# Antibody Fv variants against a Bacillaceae glutaredoxin domain-containing protein

The target was a glutaredoxin domain-containing protein from Bacillaceae.

Target sequence: MDKEILVYSSNNCSFCAKLKSWLDENNIPYINRDIDVPEIQKEFEKFNIYGIPVIFITDKNTKKTTRIVGFQPDAIKQVLEL

Starting Fv, with heavy (HC) and light (LC) chains each numbered sequentially: VH: QVQLVESGGGVVQPGRSLRLSCAASGFTFSKDAMHWVRQTPDRGLEWVAIIYDDGINKFYADSVKGRFTISRDNYKNTLYLQMNSLRAEDTAVYFCARDVTDYEPGTLHLYWGQGTLVTVSS VL: DIQMTQSPSTLSASVGDRVTITCRASQSIGSYLAWYQQKPGKAPKLLIYKASNLHTGVPSRFSGSGSGTEFTLTISGLQPDDFVTYYCLQYLQGPTFGQGTKVEIK

The two are predicted to dock like this:
């Protein structure tokens, strides 16, 4: 697995549910960070991003991180080279 | 001092295009998300679009999706709104707004320009 | 888009009154709601962020409450400068404003 995928999401967010279903359907593993948990919410707020879900994709070789805000499957495919 | 100066407004016919610009100074433009917001006396404030500092993550109000494009040039410190297929309901004063990041996390604190009027009429 | 329904549209009150303005979101936004004040001819000014946090320099007569889909702004003891327009703004996803509440002197 050349990429590490981190997803900030809420269980009360329909776009977050769509994203997670899409990742599962495409067999794309990810780490979920639930912003409904107070410690995670504080962590997420430090990014100053106004939208969920948020996806951080880190290339394990280059250490480059790409940020994708919202449910954007075409952008995810492009970064993952799918 | 922070300044946001909108330009490019005017009177256009329905179906035509217009490009708005917002010249920014007095802050590190490339670090802040930027917004377009429009206002009419009847409908009040309506958020139009946001573009994040990366120039890639963009979002639009449903009323303008597919017709408007937000973009930025971080070298020129300029925000743009390309408005295509304009409709009468797009008539408004258009403000650019800086999403101020100097405040505590989770604060949506907008700093506003003075606005530029767009009138769409036959 | 998350719809924000703000009520009332217009509110008549006197100096010293306590008033309440409400916003309802079409889906849960957690606590990601701000309240803005706009004086005529001026840019909107942030009052409250994250539903209940008073922005620096805002008088303590302003307070906010709510979470999920229902939110309120309360002004306890209206002052002459408070007879202006107020907007709620959700910022969980692609910010959206309520339609505004004009507070008018009776």
């Amino acid at each position: 697995m050349d990429k590490e995928i981190l997803v900030y999401s809420s269980n009360n967010c329909s776009f977050c549910a769509k994203l997670k279903s899409w990742l599962d359907e495409n067999n794309i593993p990810y780490i979920n960070r639930d912003i409904d948990v107070p410690e995670i919410q504080k962590e997420f707020e430090k990014f100053n991003i106004y939208g969920i879900p948020v996806i951080f994709i880190t290339d394990k070789n280059t250490k480059k991180t790409t940020r994708i805000v919202g449910f954007q499957p075409d952008a995810i495919k492009q970064v993952l080279e799918l | 001092q922070v300044q946001l100066v909108e330009s490019g407004g005017g009177v256009v016919q329905p179906g035509r295009s217009l490009r708005l610009s917002c010249a920014a100074s007095g802050f590190t433009f490339s670090k802040d998300a930027m917004h377009w917001v429009r206002q009419t006396p009847d409908r009040g404030l309506e958020w139009v679009a946001i573009i994040y500092d990366d120039g890639i993550n963009k979002f639009y109000a449903d009323s303008v999706k597919g017709r408007f494009t937000i973009s930025r040039d971080n070298y020129k410190n300029t925000l743009y709104l390309q408005m295509n297929s304009l409709r009468a309901e797009d008539t408004a004063v258009y403000f650019c707004a800086r999403d101020v990041t100097d405040y505590e996390p989770g604060t949506l604190h907008l700093y506003w320009g003075q606005g530029t009027l767009v009138t769409v009429s036959s | 888009d998350i719809q924000m329904t703000q009520s009332p549209s217009t509110l008549s009150a006197s100096v010293g009154d306590r008033v309440t303005i409400t916003c309802r979101a079409s889906q849960s936004i957690g606590s990601y709601l701000a309240w803005y004040q706009q004086k005529p001819g001026k840019a909107p000014k942030l009052l409250i962020y994250k539903a209940s946090n008073l922005h620096t320099g805002v008088p303590s007569r302003f307070s906010g409450s709510g979470s999920g889909t229902e939110f309120t702004l309360t002004i306890s003891g209206l002052q002459p400068d408070d007879f202006v327009t107020y907007y709620c703004l959700q910022y969980l996803q692609g910010p959206t404003f309520g339609q505004g509440t004009k507070v008018e002197i009776k």

All structures and binding effects here are computed estimates that only experiments could confirm.

## CDR-H2 and the light-chain loops

With HC phenylalanine 59 to isoleucine and LC proline 95 to phenylalanine, predicted binding appeared enhanced. The starting design had no reliable pose, whereas this variant docked with LC Phe95 against target Tyr50 and HC Ile59 just grazing target Val69. An aromatic partner for the tyrosine ring may have helped, although neither edit was tested alone. The variant became the parent sequence, the basis for further edits.

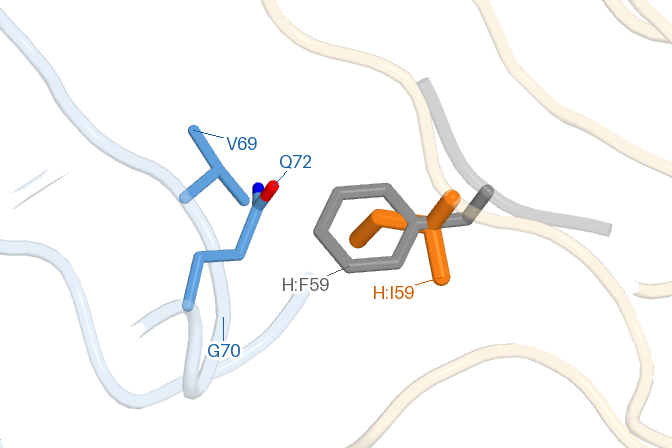
HC phenylalanine 59 to isoleucine beside target Val69, Gly70 and Gln72, with the old side chain gray, the new one orange and target residues blue. Each close-up shows one of several predicted models, with close polar atoms joined by dashes; only those that persist from model to model count as bonds in the text.

A variant combining HC asparagine 57 to aspartate, LC serine 28 to leucine and LC glutamine 93 to tyrosine was a weaker predicted binder than the parent sequence. HC Asn57 had hydrogen-bonded to the target strand's backbone at Arg67 and Val69, LC Ser28 had rested on target Asn12, and LC Gln93 had bonded to target Ser14 and the Phe15 backbone. No dependable pose remained. Losing two amides, which can both donate and accept hydrogen bonds, was a plausible cause.

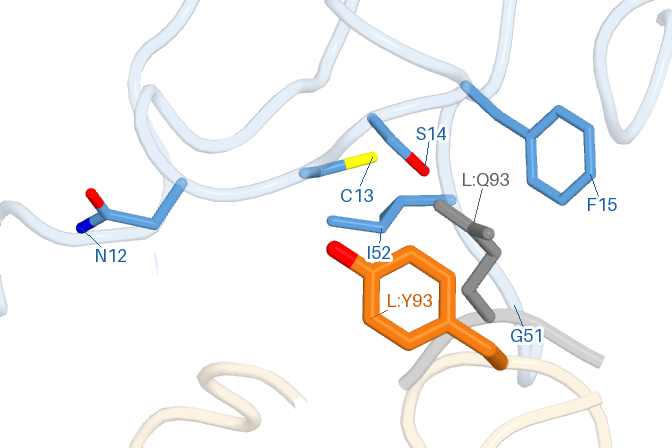
LC glutamine 93 to tyrosine near target Ser14, Phe15 and Ile52.

HC tyrosine 52 to arginine, together with HC asparagine 57 to glycine, probably left the binder holding the target far less tightly in the model. HC Tyr52 had lain against target Ile49 and Val69 while hydrogen-bonding to the target Tyr50 backbone. The edits placed a charge by this nonpolar patch and removed the side chain that bonded to the strand. Either could explain why the variant had no convincing placement.

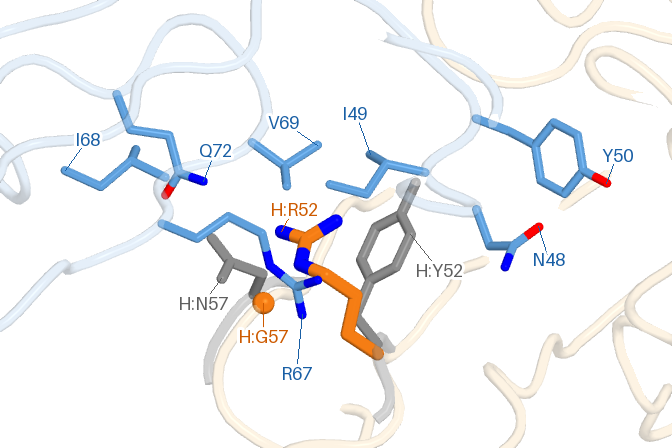
HC tyrosine 52 to arginine and asparagine 57 to glycine, overlaid on the earlier pose near target Ile49, Tyr50, Arg67 and Val69.

The binder was next altered by LC glutamine 27 to leucine, and its predicted grip stayed about as it was. The glutamine, in CDR-L1, had made a hydrogen bond to target Ser14, while the leucine found no lasting contact. That bond therefore seemed dispensable. The edit was not kept.

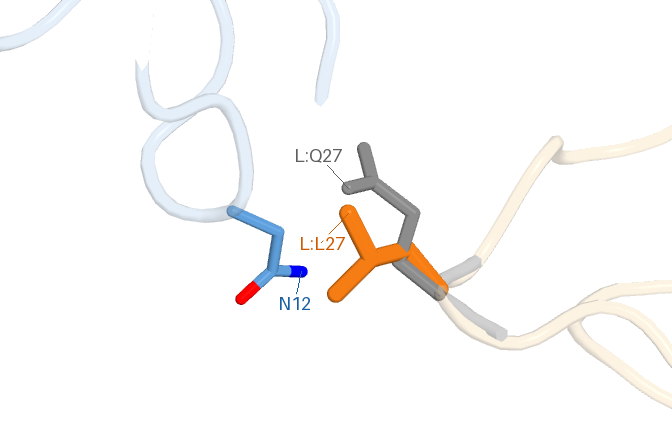
LC glutamine 27 to leucine near target Asn12, with the earlier binder overlaid on the new pose.

HC tyrosine 52 to valine and HC leucine 108 to valine rendered the binder much less potent at binding, by prediction. The tyrosine had spanned target Ile49 and Val69, and the leucine, in CDR-H3, had pressed against target Tyr50. The variant could not be docked with confidence. Valine is shorter than either residue and has no hydroxyl, so it may have failed to reach the target from one or both positions.

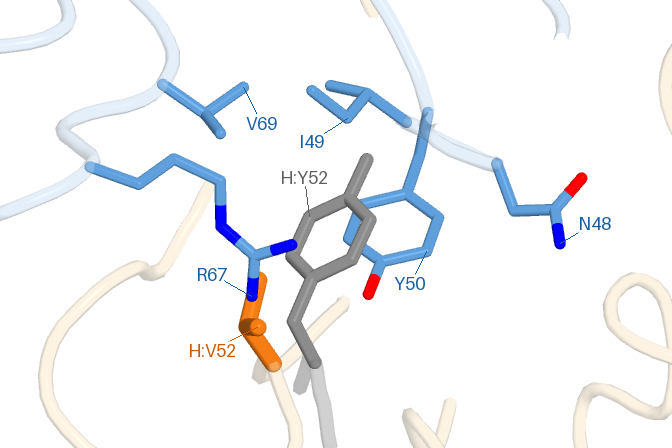
HC tyrosine 52 to valine near target Ile49, Tyr50 and Val69.

In the presence of HC aspartate 54 to glutamate, LC tyrosine 91 to phenylalanine and LC phenylalanine 95 to leucine, computed binding appeared essentially unaffected. HC Glu54 preserved the salt bridge to target Arg67, and both new LC residues still met target Tyr50. HC His35 and Ile50 joined them there, while other contacts, including a hydrogen bond from LC Tyr32 to target Gln41, lapsed. Keeping the charge and nonpolar packing apparently sufficed, and the parent sequence stood.

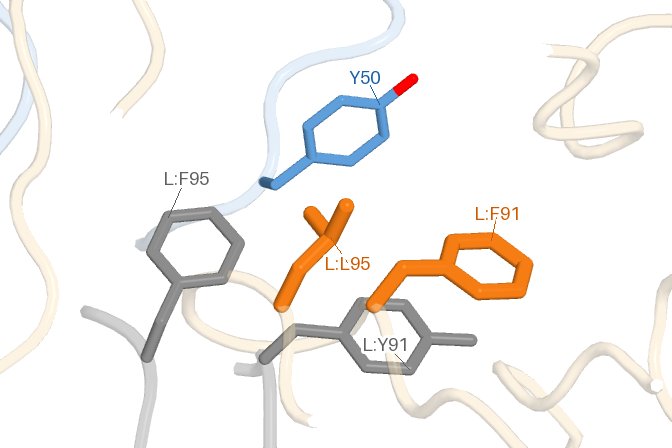
LC tyrosine 91 to phenylalanine and phenylalanine 95 to leucine around target Tyr50.

## CDR-H3 and target Arg67

The HC glycine 106 to serine variant, set against the parent sequence, was a stronger predicted binder. Glycine had only brushed target Tyr50. Serine lay against target Glu45 and hydrogen-bonded to the backbone of target Glu45 and Asn48, while its own backbone also bonded to Asn48. HC Asp99 gained a hydrogen bond to target Tyr50 as well. A small hydroxyl seemed well suited to the exposed backbone where the target's helix gave way to a loop, and the edit was carried forward.

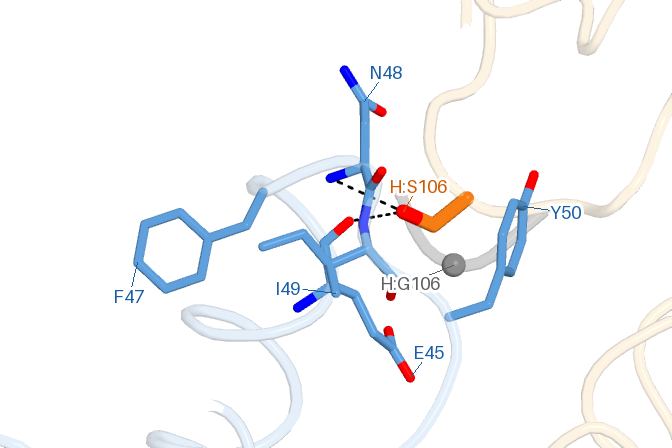
HC glycine 106 to serine near target Glu45, Asn48 and Tyr50, with the earlier binder overlaid on the new pose.

HC threonine 107 to isoleucine probably left the binder attached far less tightly, according to the prediction. Both residues made only glancing contact with target Tyr50, so the contacts did not explain the loss. Threonine may have supported the shape of CDR-H3, and it was retained.

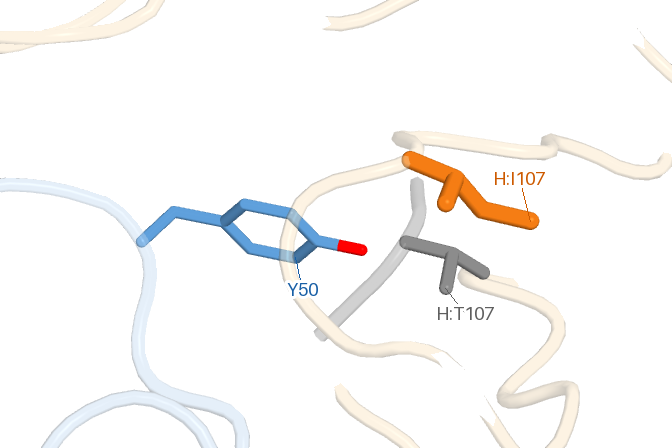
HC threonine 107 to isoleucine near target Tyr50.

When HC proline 105 to glutamine was introduced, the modelled grip loosened sharply. Proline had scarcely touched target Glu45 and Asn48, yet with glutamine there was no reliable pose. Because proline restricts the backbone, its role may have been to hold neighbouring HC Ser106 in position.

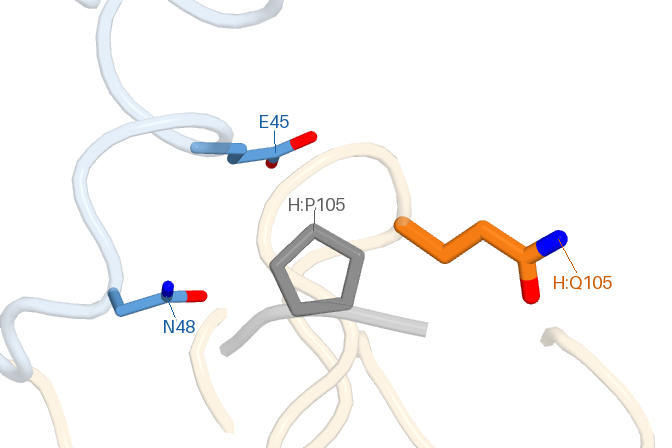
HC proline 105 to glutamine, overlaid on the earlier pose near target Glu45 and Asn48.

HC aspartate 54 to asparagine made the binder far less potent in predicted binding. The salt bridge to target Arg67 dwindled to a faint contact, and HC Ser106 lost its bond to the target Glu45 backbone. Asparagine is similar in size to aspartate but neutral. Since glutamate had been tolerated here alongside other edits, the negative charge appeared to matter more than side-chain length.

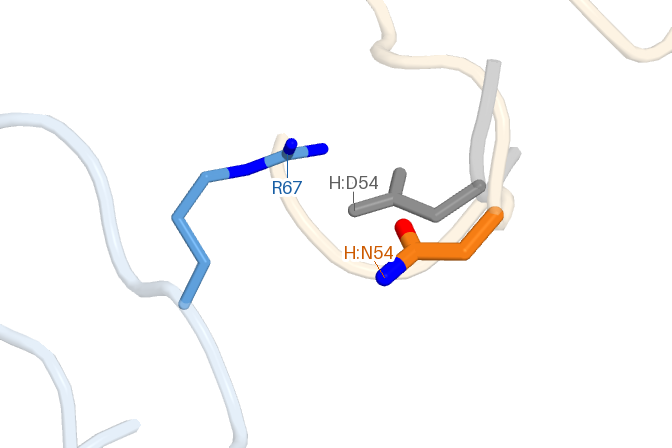
HC aspartate 54 to asparagine beside target Arg67.

## CDR-L3 and the heavy-chain loops

With HC threonine 101 to asparagine and LC glutamine 93 to leucine, predicted binding appeared greatly diminished. HC Thr101 had rested on target Asn48, and LC Gln93 had both packed against target Phe15 and hydrogen-bonded to its backbone and to target Ser14. The variant had no trustworthy pose. Leucine could not have made those side-chain bonds, but the effects of the two edits could not be separated.

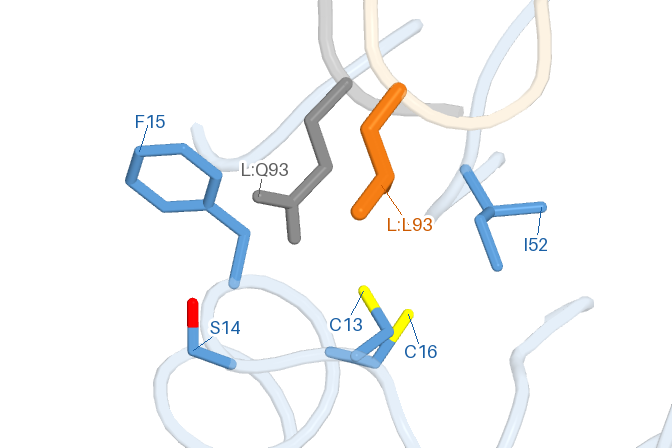
LC glutamine 93 to leucine near target Ser14, Phe15 and Ile52.

The variant carrying HC tyrosine 52 to tryptophan, HC serine 106 to glycine and LC glutamine 93 to leucine was computed to be a much weaker binder than the parent sequence. Tryptophan still covered target Ile49 and Val69 but lacked the bond to the target Tyr50 backbone. Glycine only skimmed target Glu45 and Asn48, and leucine lay on target Ile52 without the glutamine's bonds. HC Leu108 also lost a backbone bond to target Tyr50. Nonpolar contact apparently could not make up for these hydrogen bonds.

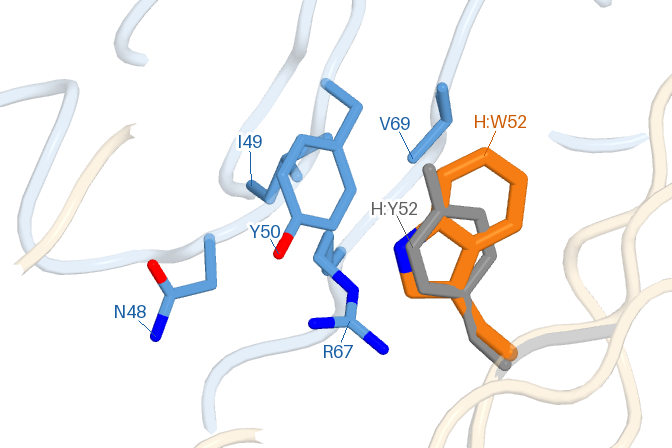
HC tyrosine 52 to tryptophan near target Ile49, Tyr50 and Val69.

Together, HC aspartate 53 to glutamate, HC serine 106 to lysine and LC leucine 92 to phenylalanine probably left the binder holding the target more tightly in the model. HC Glu53 maintained a salt bridge to target Arg67. HC Lys106 stretched across target Glu45, Asn48 and Tyr50, kept the backbone bond to Asn48 and bonded to the target Ile49 backbone. LC Phe92 made only light contacts, giving up the leucine's packing and backbone bond with target Ile52. HC Pro105 and LC Tyr32 settled against target Glu45. The lysine's reach may have helped, but no edit could be credited alone, and all three entered the parent sequence.

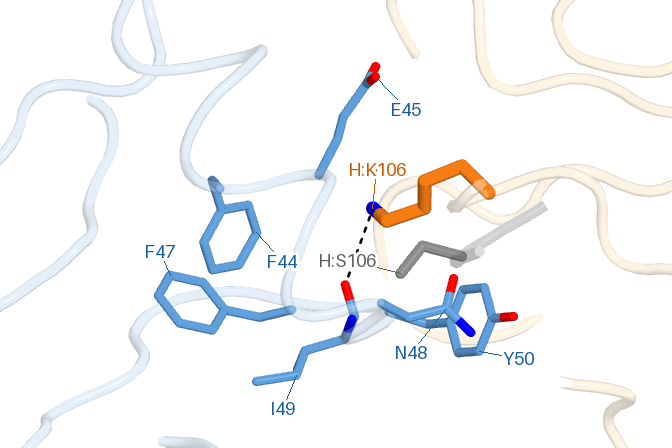
HC serine 106 to lysine near target Glu45, Asn48, Ile49 and Tyr50.

## The target helix around Glu45

The binder was then altered by LC lysine 50 to arginine, which loosened its predicted grip. The lysine, in CDR-L2, had formed a salt bridge with target Glu45, whereas arginine made no persistent contact. Positive charge alone was not enough, perhaps because the larger, flat guanidinium group fitted the site poorly. Lysine stayed.

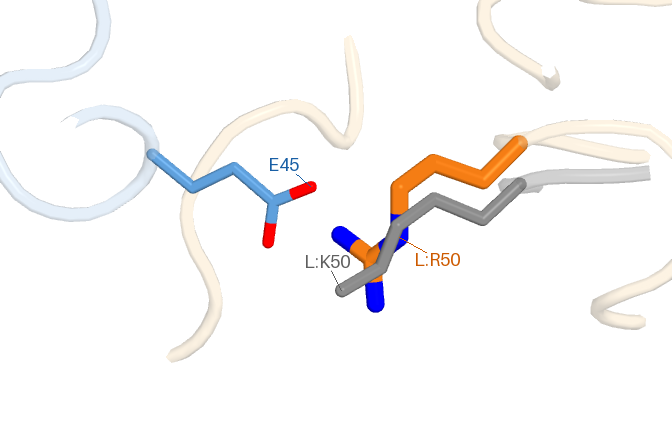
LC lysine 50 to arginine near target Glu45.

HC lysine 106 to glycine rendered the binder less potent at binding in the model. The lysine's packing and hydrogen bonds gave way to marginal contact with target Glu45 and Asn48. This agreed with the earlier gain from serine and suggested that the position needed a side chain able to bond to the target's backbone. The parent sequence was unchanged.

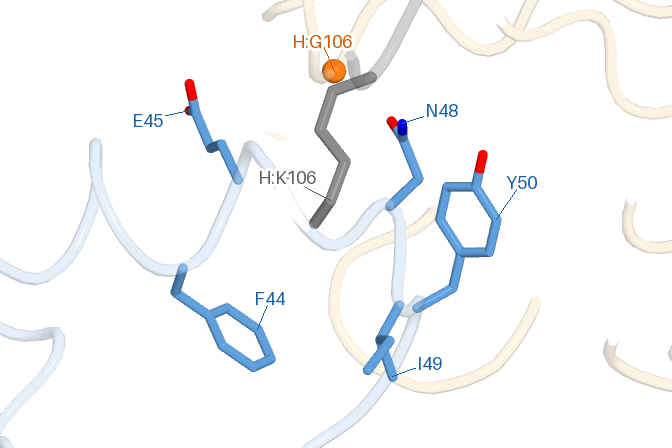
HC lysine 106 to glycine near target Glu45, Asn48 and Ile49.

In the presence of LC glycine 30 to phenylalanine, computed binding appeared enhanced. Glycine had made no consistent contact, while the new CDR-L1 ring lay against target Gln41 on the helix. LC Tyr32 also came to rest on that glutamine, LC Phe92 on target Ile35 and HC Pro105 on target Asn48. The ring probably covered unused surface and helped seat nearby loops. The edit was kept.

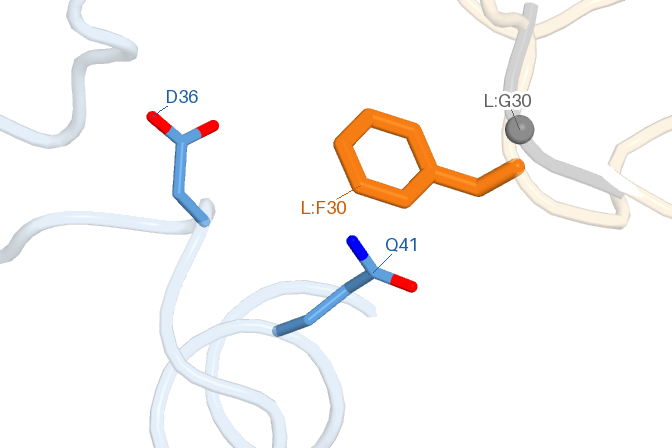
LC glycine 30 to phenylalanine near target Asp36 and Gln41.

## The interface as a whole

That variant was the best overall, with a confidently modelled interface and far stronger predicted binding than the start. It carried HC Glu53, Ile59 and Lys106 and LC Phe30, Phe92 and Phe95.

Final sequence: VH: QVQLVESGGGVVQPGRSLRLSCAASGFTFSKDAMHWVRQTPDRGLEWVAIIYEDGINKIYADSVKGRFTISRDNYKNTLYLQMNSLRAEDTAVYFCARDVTDYEPKTLHLYWGQGTLVTVSS VL: DIQMTQSPSTLSASVGDRVTITCRASQSIFSYLAWYQQKPGKAPKLLIYKASNLHTGVPSRFSGSGSGTEFTLTISGLQPDDFVTYYCLQYFQGFTFGQGTKVEIK

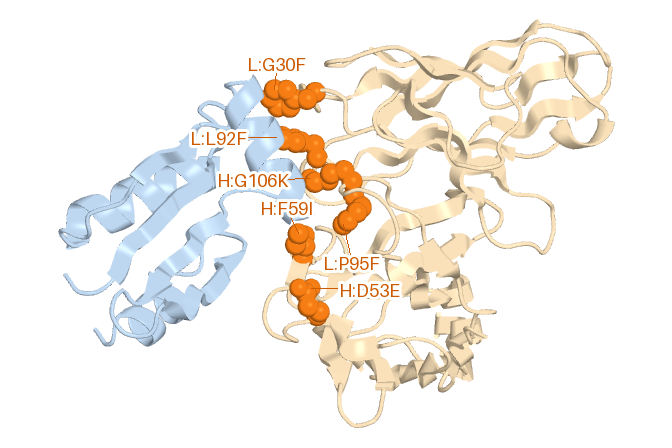
The final complex, with the target pale blue, the binder pale orange and side chains that differ from the start as orange spheres.

The predictions favored enclosing target Tyr50 with aromatic and aliphatic side chains from both chains: HC Ile50, Tyr52 and Leu108 and LC Tyr91 and Phe95, with HC Asp99 supplying a hydrogen bond. On the target's strand, they favored acids at HC 53 and 54 facing Arg67, an asparagine at HC 57 bonding to the backbone, and nonpolar contact with Val69. Along the target's helix and following loop, they favored lysine at LC 50 for Glu45, aromatic rings at LC 30 and 32 over Gln41, and a backbone-bonding side chain such as lysine or serine at HC 106.

The predictions argued against neutralizing HC Asp54, placing arginine at LC 50 or leaving glycine at HC 106. Glutamine for HC Pro105 and isoleucine for HC Thr107 were also disfavored, despite how little those positions touched the target when edited. Every variant replacing HC Tyr52, HC Asn57 or LC Gln93 had weaker predicted binding, though always alongside other edits, so keeping those hydrogen-bonding side chains was the safer choice.